User: Here are the two sequences. The target is the coat protein from Leviviricetes, a class of RNA bacteriophages.
Target coat protein: MAFVDPIDIVYNSVTVHLPRVETGGRRSVYKSVDDIFTLTISHTEQKNRVRTVVRLDRTIVVPDPVSAVNDYDTCTIQTVIERPKFGFTMTDVERQSSSMGGLLTNATIDKLFGTES
Starting binder, a 70-residue minibinder: SMEEMRERLRRMVEEEGDEEEARELTEEMREEARRLAGGNPEEAERIFNKFMFFFIILQQLREEERRRNQ

Structure prediction before any mutation:
């Protein structure tokens, strides 16, 4: 119920404070003071399923070498937890989430993104 | 240990700790992440972010359960 506000994350060895800037019944938004980071937490329910999304956006100025115009662009990374309403315990989901987090290392991202081309 | 901190986070969520208690636990997460990382700042960053993400997920799962129980 009462949750830490701001939420802290660490990016490139710098702690980023994300104060809550919006809350609704099914969605909360946390944003850094400089507007670079946005953390969005949302829930969607369908008849027999629940979908929870934790989304981290980073928006920065990106030079466009073709046009020579600097513009804002966003990198989004999110985790989606989608499950039946019943049958999976909190512990089951915690364990699966932990396993997924263990796969996302810097080495894995290097392979996915472009050092293997 | 990772599991000891995870258990503390579970208890905080189940006992519906207030914002001040959650803030204090966040500092403990930071210290434990440093210990587990053995002085490697990049590893400490990764571990802290894992604890925070886990904490966020636990809170969301608990809140969803409460909504269903009226």
Where does the binder sit on the target, and how are the effects of replacements judged?

Reply: The binder's helix 3 runs across target strands that offer nonpolar residues such as I7, I9, V10, V54 and I81. The binder's helix 2 lies near the target's first residues, M1 to D8, and binder helix 1 comes close to the target helix holding M90, V93 and E94. There is charge around the site too: D8 and E94 are negative, R26, R83 and K85 positive. At the start, binder R10 pairs with target E94, binder R30 with target D8, and binder E64 with target R83. Structures and outcomes alike are computed, judged from the modelled interfaces and not measured at the bench, so whether any of these designs really binds is unknown.

User: Trial 1 joins two replacements, one on helix 2 and one on helix 3. Is binding to the target lower or higher after E19N + E63D?

Reply: Higher, by prediction, so N19 and D63 are both carried forward. Binder E19 makes only light contact with target F3 and D5, while N19's side chain hydrogen-bonds to the backbone of D5. Binder E63 grazes target M1, and D63 rests against it more fully. Removing a negative charge beside D5 may help, but this trial alone can't divide the credit.

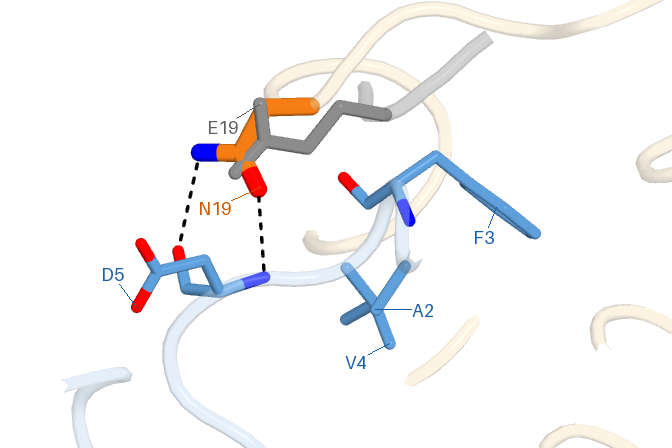
Close-up of E19N on the binder, with the old side chain gray, the new one orange and target residues F3, V4 and D5 blue. The close-ups each come from a single predicted structure, whose polar contacts are dashed; the text follows the consensus of the predictions, so the two can differ.

User: Trial 2 takes G17, in the loop between helices 1 and 2, and R23 on helix 2. Claim: the G17W + R23Y variant is a better binder than the best design so far. Agree or disagree?

Reply: Disagree; it is predicted to bind worse, and the best design so far stays as it was. Before the change, binder G17 lightly touches target F3, and R23 lightly touches V4, D5 and P6. The model gives no trustworthy placement for W17 or Y23, so their contacts can't be read. Two bulky aromatic rings may be hard to fit here, though neither replacement is tested alone.

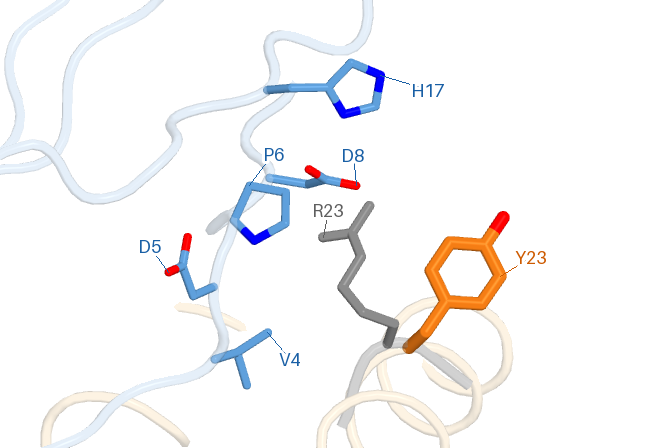
Close-up of R23Y on the binder, near target residues V4, D5, P6 and D8.

User: Trial 3 returns to position 63, toward the end of helix 3. Indicate whether D63Q raises, lowers or preserves binding to the target.

Reply: Preserves it, as far as the predictions can tell; D63 is kept. Binder D63 lies against target M1, and Q63 touches it only lightly. Nearby, binder I56 gains contact with target V54 and E64 with V50, while F55 loses V4. These small exchanges may roughly cancel.

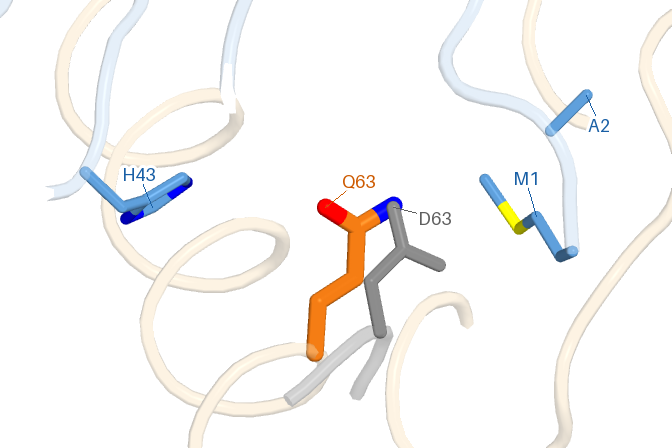
Close-up of D63Q on the binder, near target residues M1, A2 and H43.

User: Trial 4 is at the same position. Is binding lower or higher after D63E?

Reply: Neither; it is computed to be essentially the same, and D63 stays. E63 has only a light touch on target M1, where D63 had a fuller contact. Binder E64 gains contact with target V50 but loses its hydrogen bond to H43. The negative charge at 63 is unchanged, which fits a small effect. Since this undoes one half of trial 1, the gain there probably owes little to D63.

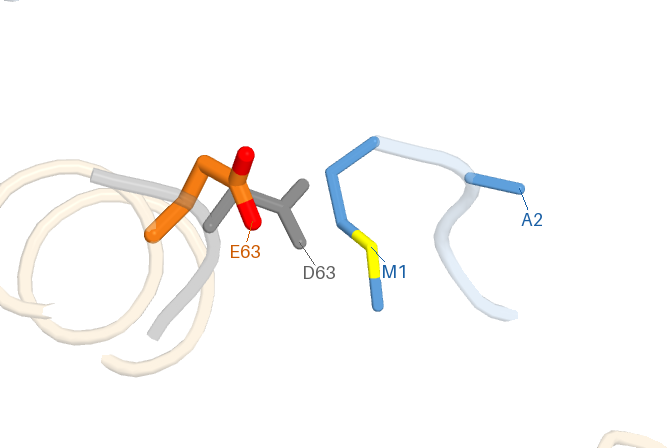
Close-up of D63E on the binder, near target residues M1 and A2.

User: Trial 5 pairs two helix 3 replacements, at E42 and F53. Claim: the E42H + F53V variant is a better binder than the best design so far. Agree or disagree?

Reply: Disagree; it is predicted to bind far worse, and neither replacement is kept. Binder E42 has no lasting contact with the target, whereas F53 lies against target V54 and T79. No dependable pose emerges for the variant, so the new contacts are unknown. Valine is much smaller than phenylalanine and may cover those target residues poorly, but H42 came along with it, so the blame isn't settled.

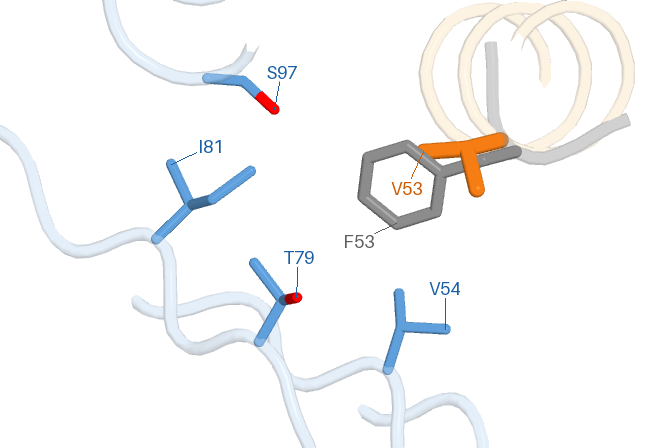
F53V on the binder, laid onto the earlier design's pose, near target residues V54, T79, I81 and S97.

User: Trial 6 moves one residue along helix 3, to M52. Indicate whether M52I raises, lowers or preserves binding to the target.

Reply: Preserves it, by prediction, and M52 remains. Binder M52 rests on target I7 and D8; I52 touches I7, D8 and I9 more lightly. Elsewhere, binder E64 gains target V50 and loses its hydrogen bond to H43. Both side chains are nonpolar, which may be why the exchange costs so little.

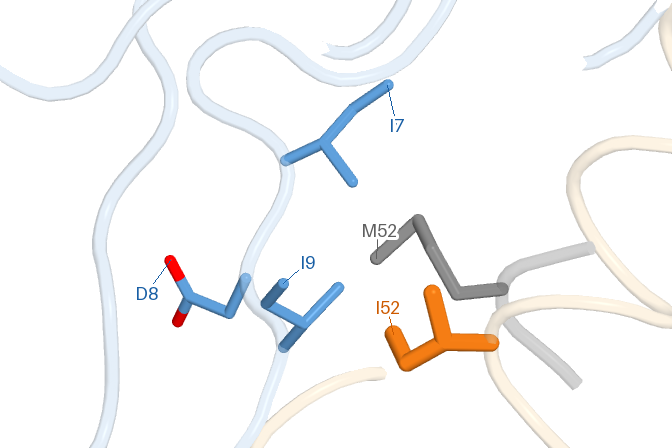
Close-up of M52I on the binder, near target residues I7, D8 and I9.

User: Trial 7 concerns L61 on helix 3, facing the target's helix. Is binding lower or higher after L61R?

Reply: Lower, and by a large margin in the predictions, so L61 stays. Binder L61 sits against target M90, a nonpolar partner. With R61 the modelled complex is too uncertain to show where the side chain goes. A likely reason for the loss is that a charged side chain is a poor substitute for a nonpolar one beside M90.

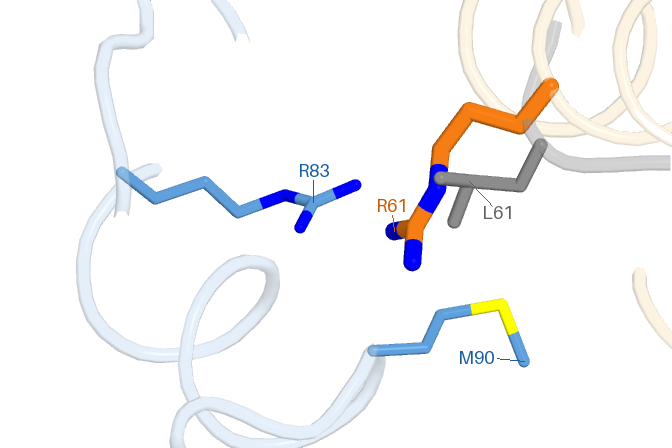
Close-up of L61R on the binder, near target residues R83 and M90.

User: Trial 8 goes back to F53. Claim: the F53Y variant is a better binder than the best design so far. Agree or disagree?

Reply: Disagree; it is expected to bind about equally well, and F53 is kept. Y53 still lies against target T79 and adds a hydrogen bond to it, but loses contact with V54. Among other binder residues, I56 gains V54 and R62 gains M90, while F54 loses E94, I56 loses I41 and D63 loses M1. Tyrosine keeps the aromatic ring, which probably explains why the position tolerates it.

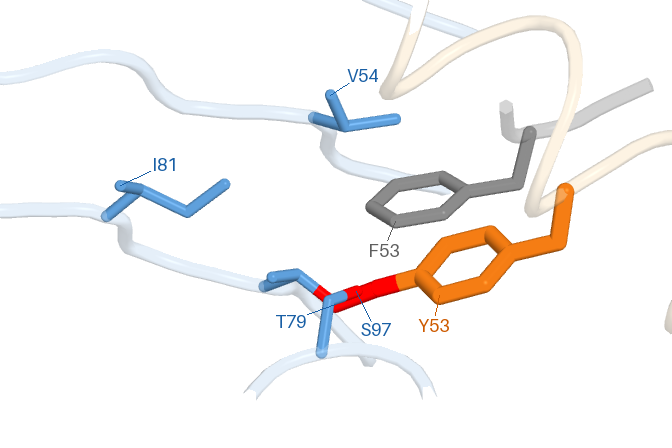
Close-up of F53Y on the binder, near target residues V54, T79, I81 and S97.

User: Trial 9 is again at position 63. Indicate whether D63H raises, lowers or preserves binding to the target.

Reply: Preserves it, according to the predictions, so D63 stays. The contact between binder D63 and target M1 disappears, and H63 only brushes target H43. Binder I56 gains V54, and Q60 gains F3 and T52. With Q, E and H all about equal to D here, this position seems not to depend on one particular side chain, at least in this version of the design.

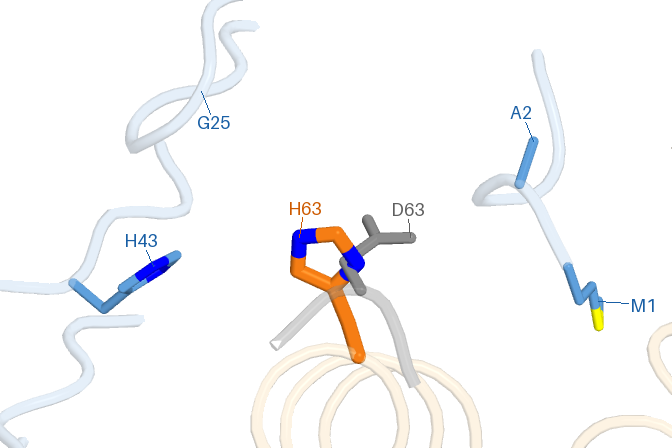
Close-up of D63H on the binder, near target residues M1, A2, G25 and H43.

User: Trial 10 is at Q60, in the middle of the helix 3 contact surface. Is binding lower or higher after Q60A?

Reply: Higher, and by a large margin in the predictions; A60 is carried forward. Binder Q60 lies against target I41, while A60 meets F3 instead. Around it, binder I56 gains V54, the side chain of Q59 hydrogen-bonds to the backbone of V4, and D63 hydrogen-bonds to H43. In exchange, F53 loses V54, D63 loses M1, and E64 loses its hydrogen bond to H43. A small nonpolar side chain probably suits this nonpolar spot better than a longer polar one.

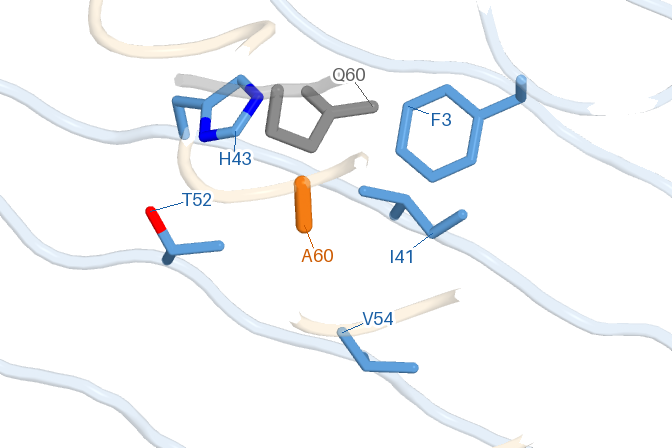
Close-up of Q60A on the binder, near target residues F3, I41, H43, T52 and V54.

User: Trial 11 turns to E64, also on helix 3. Claim: the E64H variant is a better binder than the best design so far. Agree or disagree?

Reply: Disagree; it is predicted to bind worse, and E64 is kept. Both side chains lie against target H43 and V50, but only E64 forms a salt bridge with target R83. Losing that pairing of opposite charges is the likely cause.

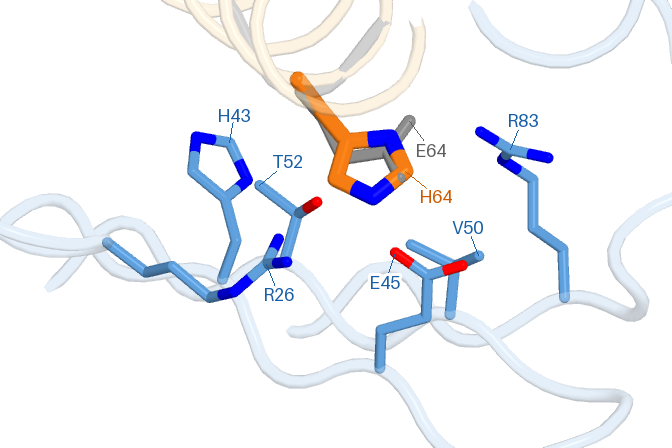
Close-up of E64H on the binder, near target residues H43, V50 and R83.

User: Trial 12 is at R66, near the end of helix 3. Indicate whether R66K raises, lowers or preserves binding to the target.

Reply: Preserves it, by prediction, and R66 stays. Binder R66 makes slight contact with target M1 and A2; K66 makes slight contact with M1 alone. The positive charge is the same and the contact is minor either way, so little change is unsurprising.

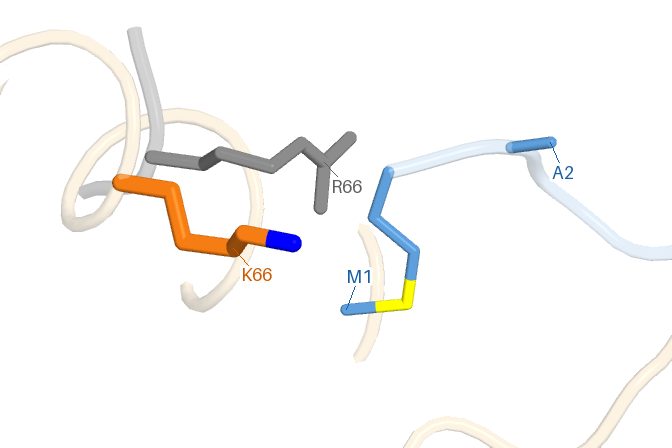
Close-up of R66K on the binder, near target residues M1 and A2.

User: Trial 13 is at the neighboring residue, R67. Is binding lower or higher after R67L?

Reply: Higher, in the computed comparison, so L67 is carried forward. Binder R67 lies against target G25 and its side chain hydrogen-bonds to the G25 backbone. L67 gives that up and rests on target R26 instead. The gain despite a lost hydrogen bond may come from removing a positive charge close to the positive R26.

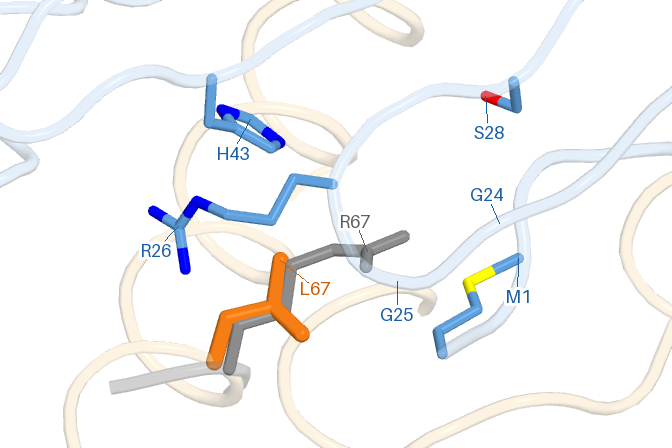
Close-up of R67L on the binder, near target residues M1, G25, R26 and H43.

User: Trial 14 revisits position 19 on helix 2. Claim: the N19E variant is a better binder than the best design so far. Agree or disagree?

Reply: Disagree; the predictions have it binding worse, and N19 stays. N19 rests on target D5 and its side chain hydrogen-bonds to the D5 backbone. E19 loses that bond and brings a negative charge near the negative D5, a probable source of the loss. Binder R23 also loses target P6, and D63 loses F3. Together with trial 4, this suggests that N19 accounts for most of the gain in trial 1.

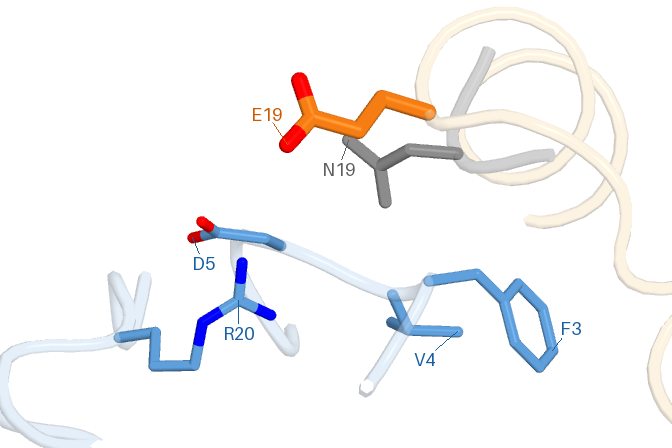
Close-up of N19E on the binder, near target residues F3, V4 and D5.

User: Trial 15 is at F54 on helix 3. Indicate whether F54Q raises, lowers or preserves binding to the target.

Reply: Preserves it, as modelled; F54 is kept. Binder F54 only skims target E94 and S98, while Q54 sits more firmly against E94. Binder R6 gains a salt bridge with E94, F53 gains S97 and L61 gains I81, but I56 loses V54. With so little contact from F54 to begin with, a polar side chain is probably no great cost.

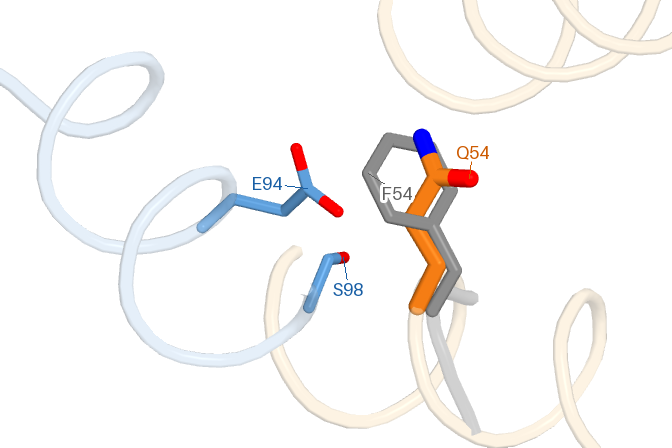
Close-up of F54Q on the binder, near target residues E94 and S98.

User: Trial 16 is at F48, nearer the start of helix 3. Is binding lower or higher after F48Y?

Reply: Neither; it is predicted to be essentially the same, and F48 remains. Both side chains lie against target D8, I9 and V10. Y48 adds a side-chain hydrogen bond to the D8 backbone, while binder M52 loses its contact with D8. The aromatic ring is kept, which fits the small effect.

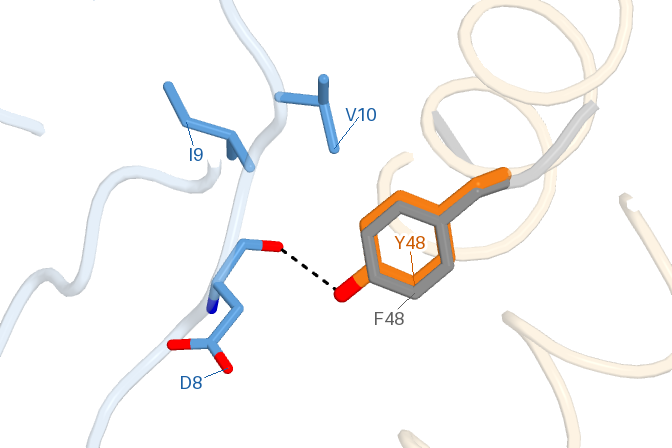
Close-up of F48Y on the binder, near target residues D8, I9 and V10.

User: Trial 17 is at I56, in the nonpolar middle of helix 3. Claim: the I56F variant is a better binder than the best design so far. Agree or disagree?

Reply: Disagree; it is predicted to bind far worse, so I56 stays. Binder I56 rests on target F3, I7 and V54. F56 keeps I7 and V54 and reaches L39 and I41, but loses F3. Other binder contacts go as well: R23 with P6, M52 with I7, and the hydrogen bond from Q59 to the V4 backbone. The larger ring probably disturbs the fit around it.

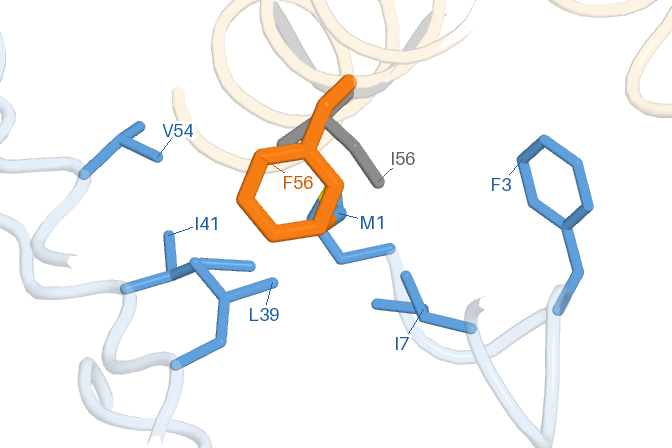
Close-up of I56F on the binder, near target residues F3, I7, L39, I41 and V54.

User: Trial 18 joins two adjacent replacements on helix 3. Indicate whether R62L + D63I raises, lowers or preserves binding to the target.

Reply: Lowers it, by prediction, and neither is kept. Binder R62 lightly touches target M90, and L62 lightly touches M1 and M90. D63 rests on F3 and hydrogen-bonds to H43; I63 lies against A2, F3 and H43 without that bond. Its loss may matter, but the two replacements aren't separated.

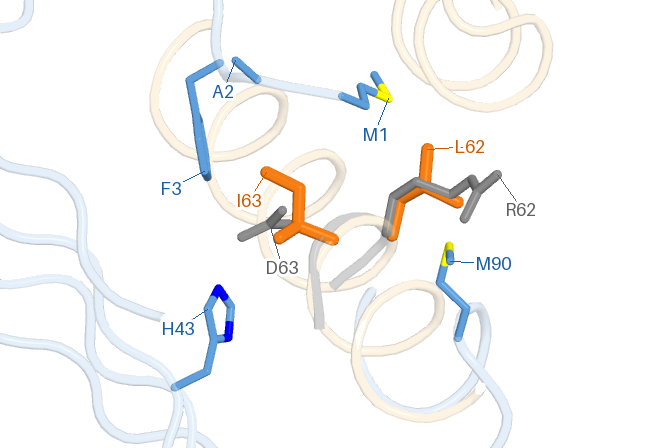
Close-up of R62L + D63I on the binder, near target residues M1, A2, F3, H43 and M90.

User: Trial 19 joins a helix 1 replacement with one on helix 3. Is binding lower or higher after R10Q + A60Q?

Reply: Lower, and by a large margin in the predictions, so R10 and A60 stay. Binder R10 forms a salt bridge with target E94, while Q10 only grazes T91. A60 rests on F3, and Q60 returns to I41. Binder M12 and V13 gain F3, but L61 loses V93 and D63 loses F3. Trial 10 suggests that Q60 is costly by itself; losing the R10 charge pair may add to this, but its share isn't isolated.

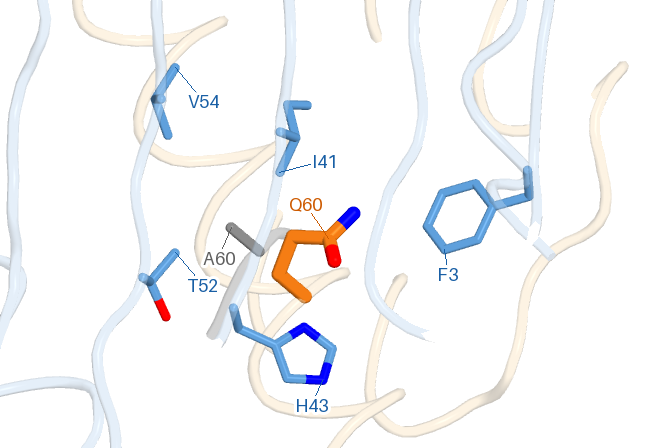
Close-up of A60Q on the binder, near target residues F3, I41, H43, T52 and V54.

User: Which design is the overall best, and what does it look like?

Reply: It is the design reached in trial 13, which carries E19N, Q60A, E63D and R67L relative to the start. It is predicted to bind far better than the starting binder, with a confidently modelled interface.
Final binder: SMEEMRERLRRMVEEEGDNEEARELTEEMREEARRLAGGNPEEAERIFNKFMFFFIILQALRDEERLRNQ

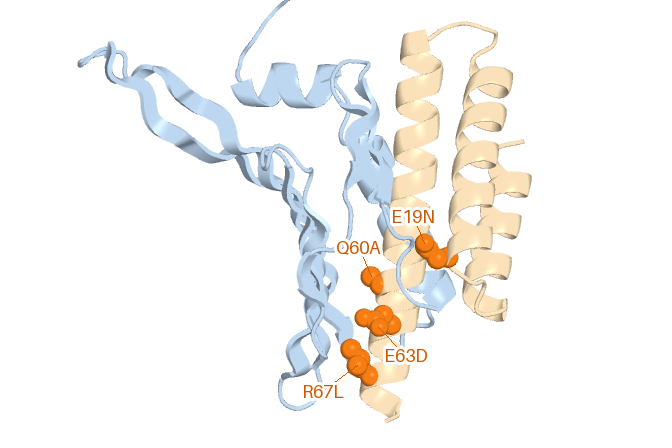
The whole final complex, with the target pale blue, the binder pale orange and the side chains that differ from the start shown as orange spheres.

User: What does this target want from a binder?

Reply: The predictions favor a mostly nonpolar helix 3 laid across the target's strands, with side chains matched in size. Position 61 favors leucine against target M90 and V93, and arginine there is predicted to be very costly. Position 56 favors isoleucine over the larger phenylalanine, and position 60 favors small alanine over glutamine. Positions 48 and 53 accept phenylalanine or tyrosine; valine at 53 looks risky, though it was tried only alongside E42H. Position 52 accepts methionine or isoleucine.

Charge should complement the target. E64 opposite target R83 is favored over histidine. R10 opposite E94 and R30 opposite D8 look sensible to keep, but R10 was replaced only together with A60, and R30 was never tested. Near target D5, asparagine at 19 is favored over glutamate, and near target R26, leucine at 67 is favored over arginine.

The edges are more forgiving. Position 54 accepts glutamine and position 66 lysine. Position 63 accepted D, E, Q or H before A60 was in place; isoleucine came later, with R62L, and that pair was predicted to be worse. The things to avoid are charge against the nonpolar surface, like charges facing each other, and bulk where the fit is already close.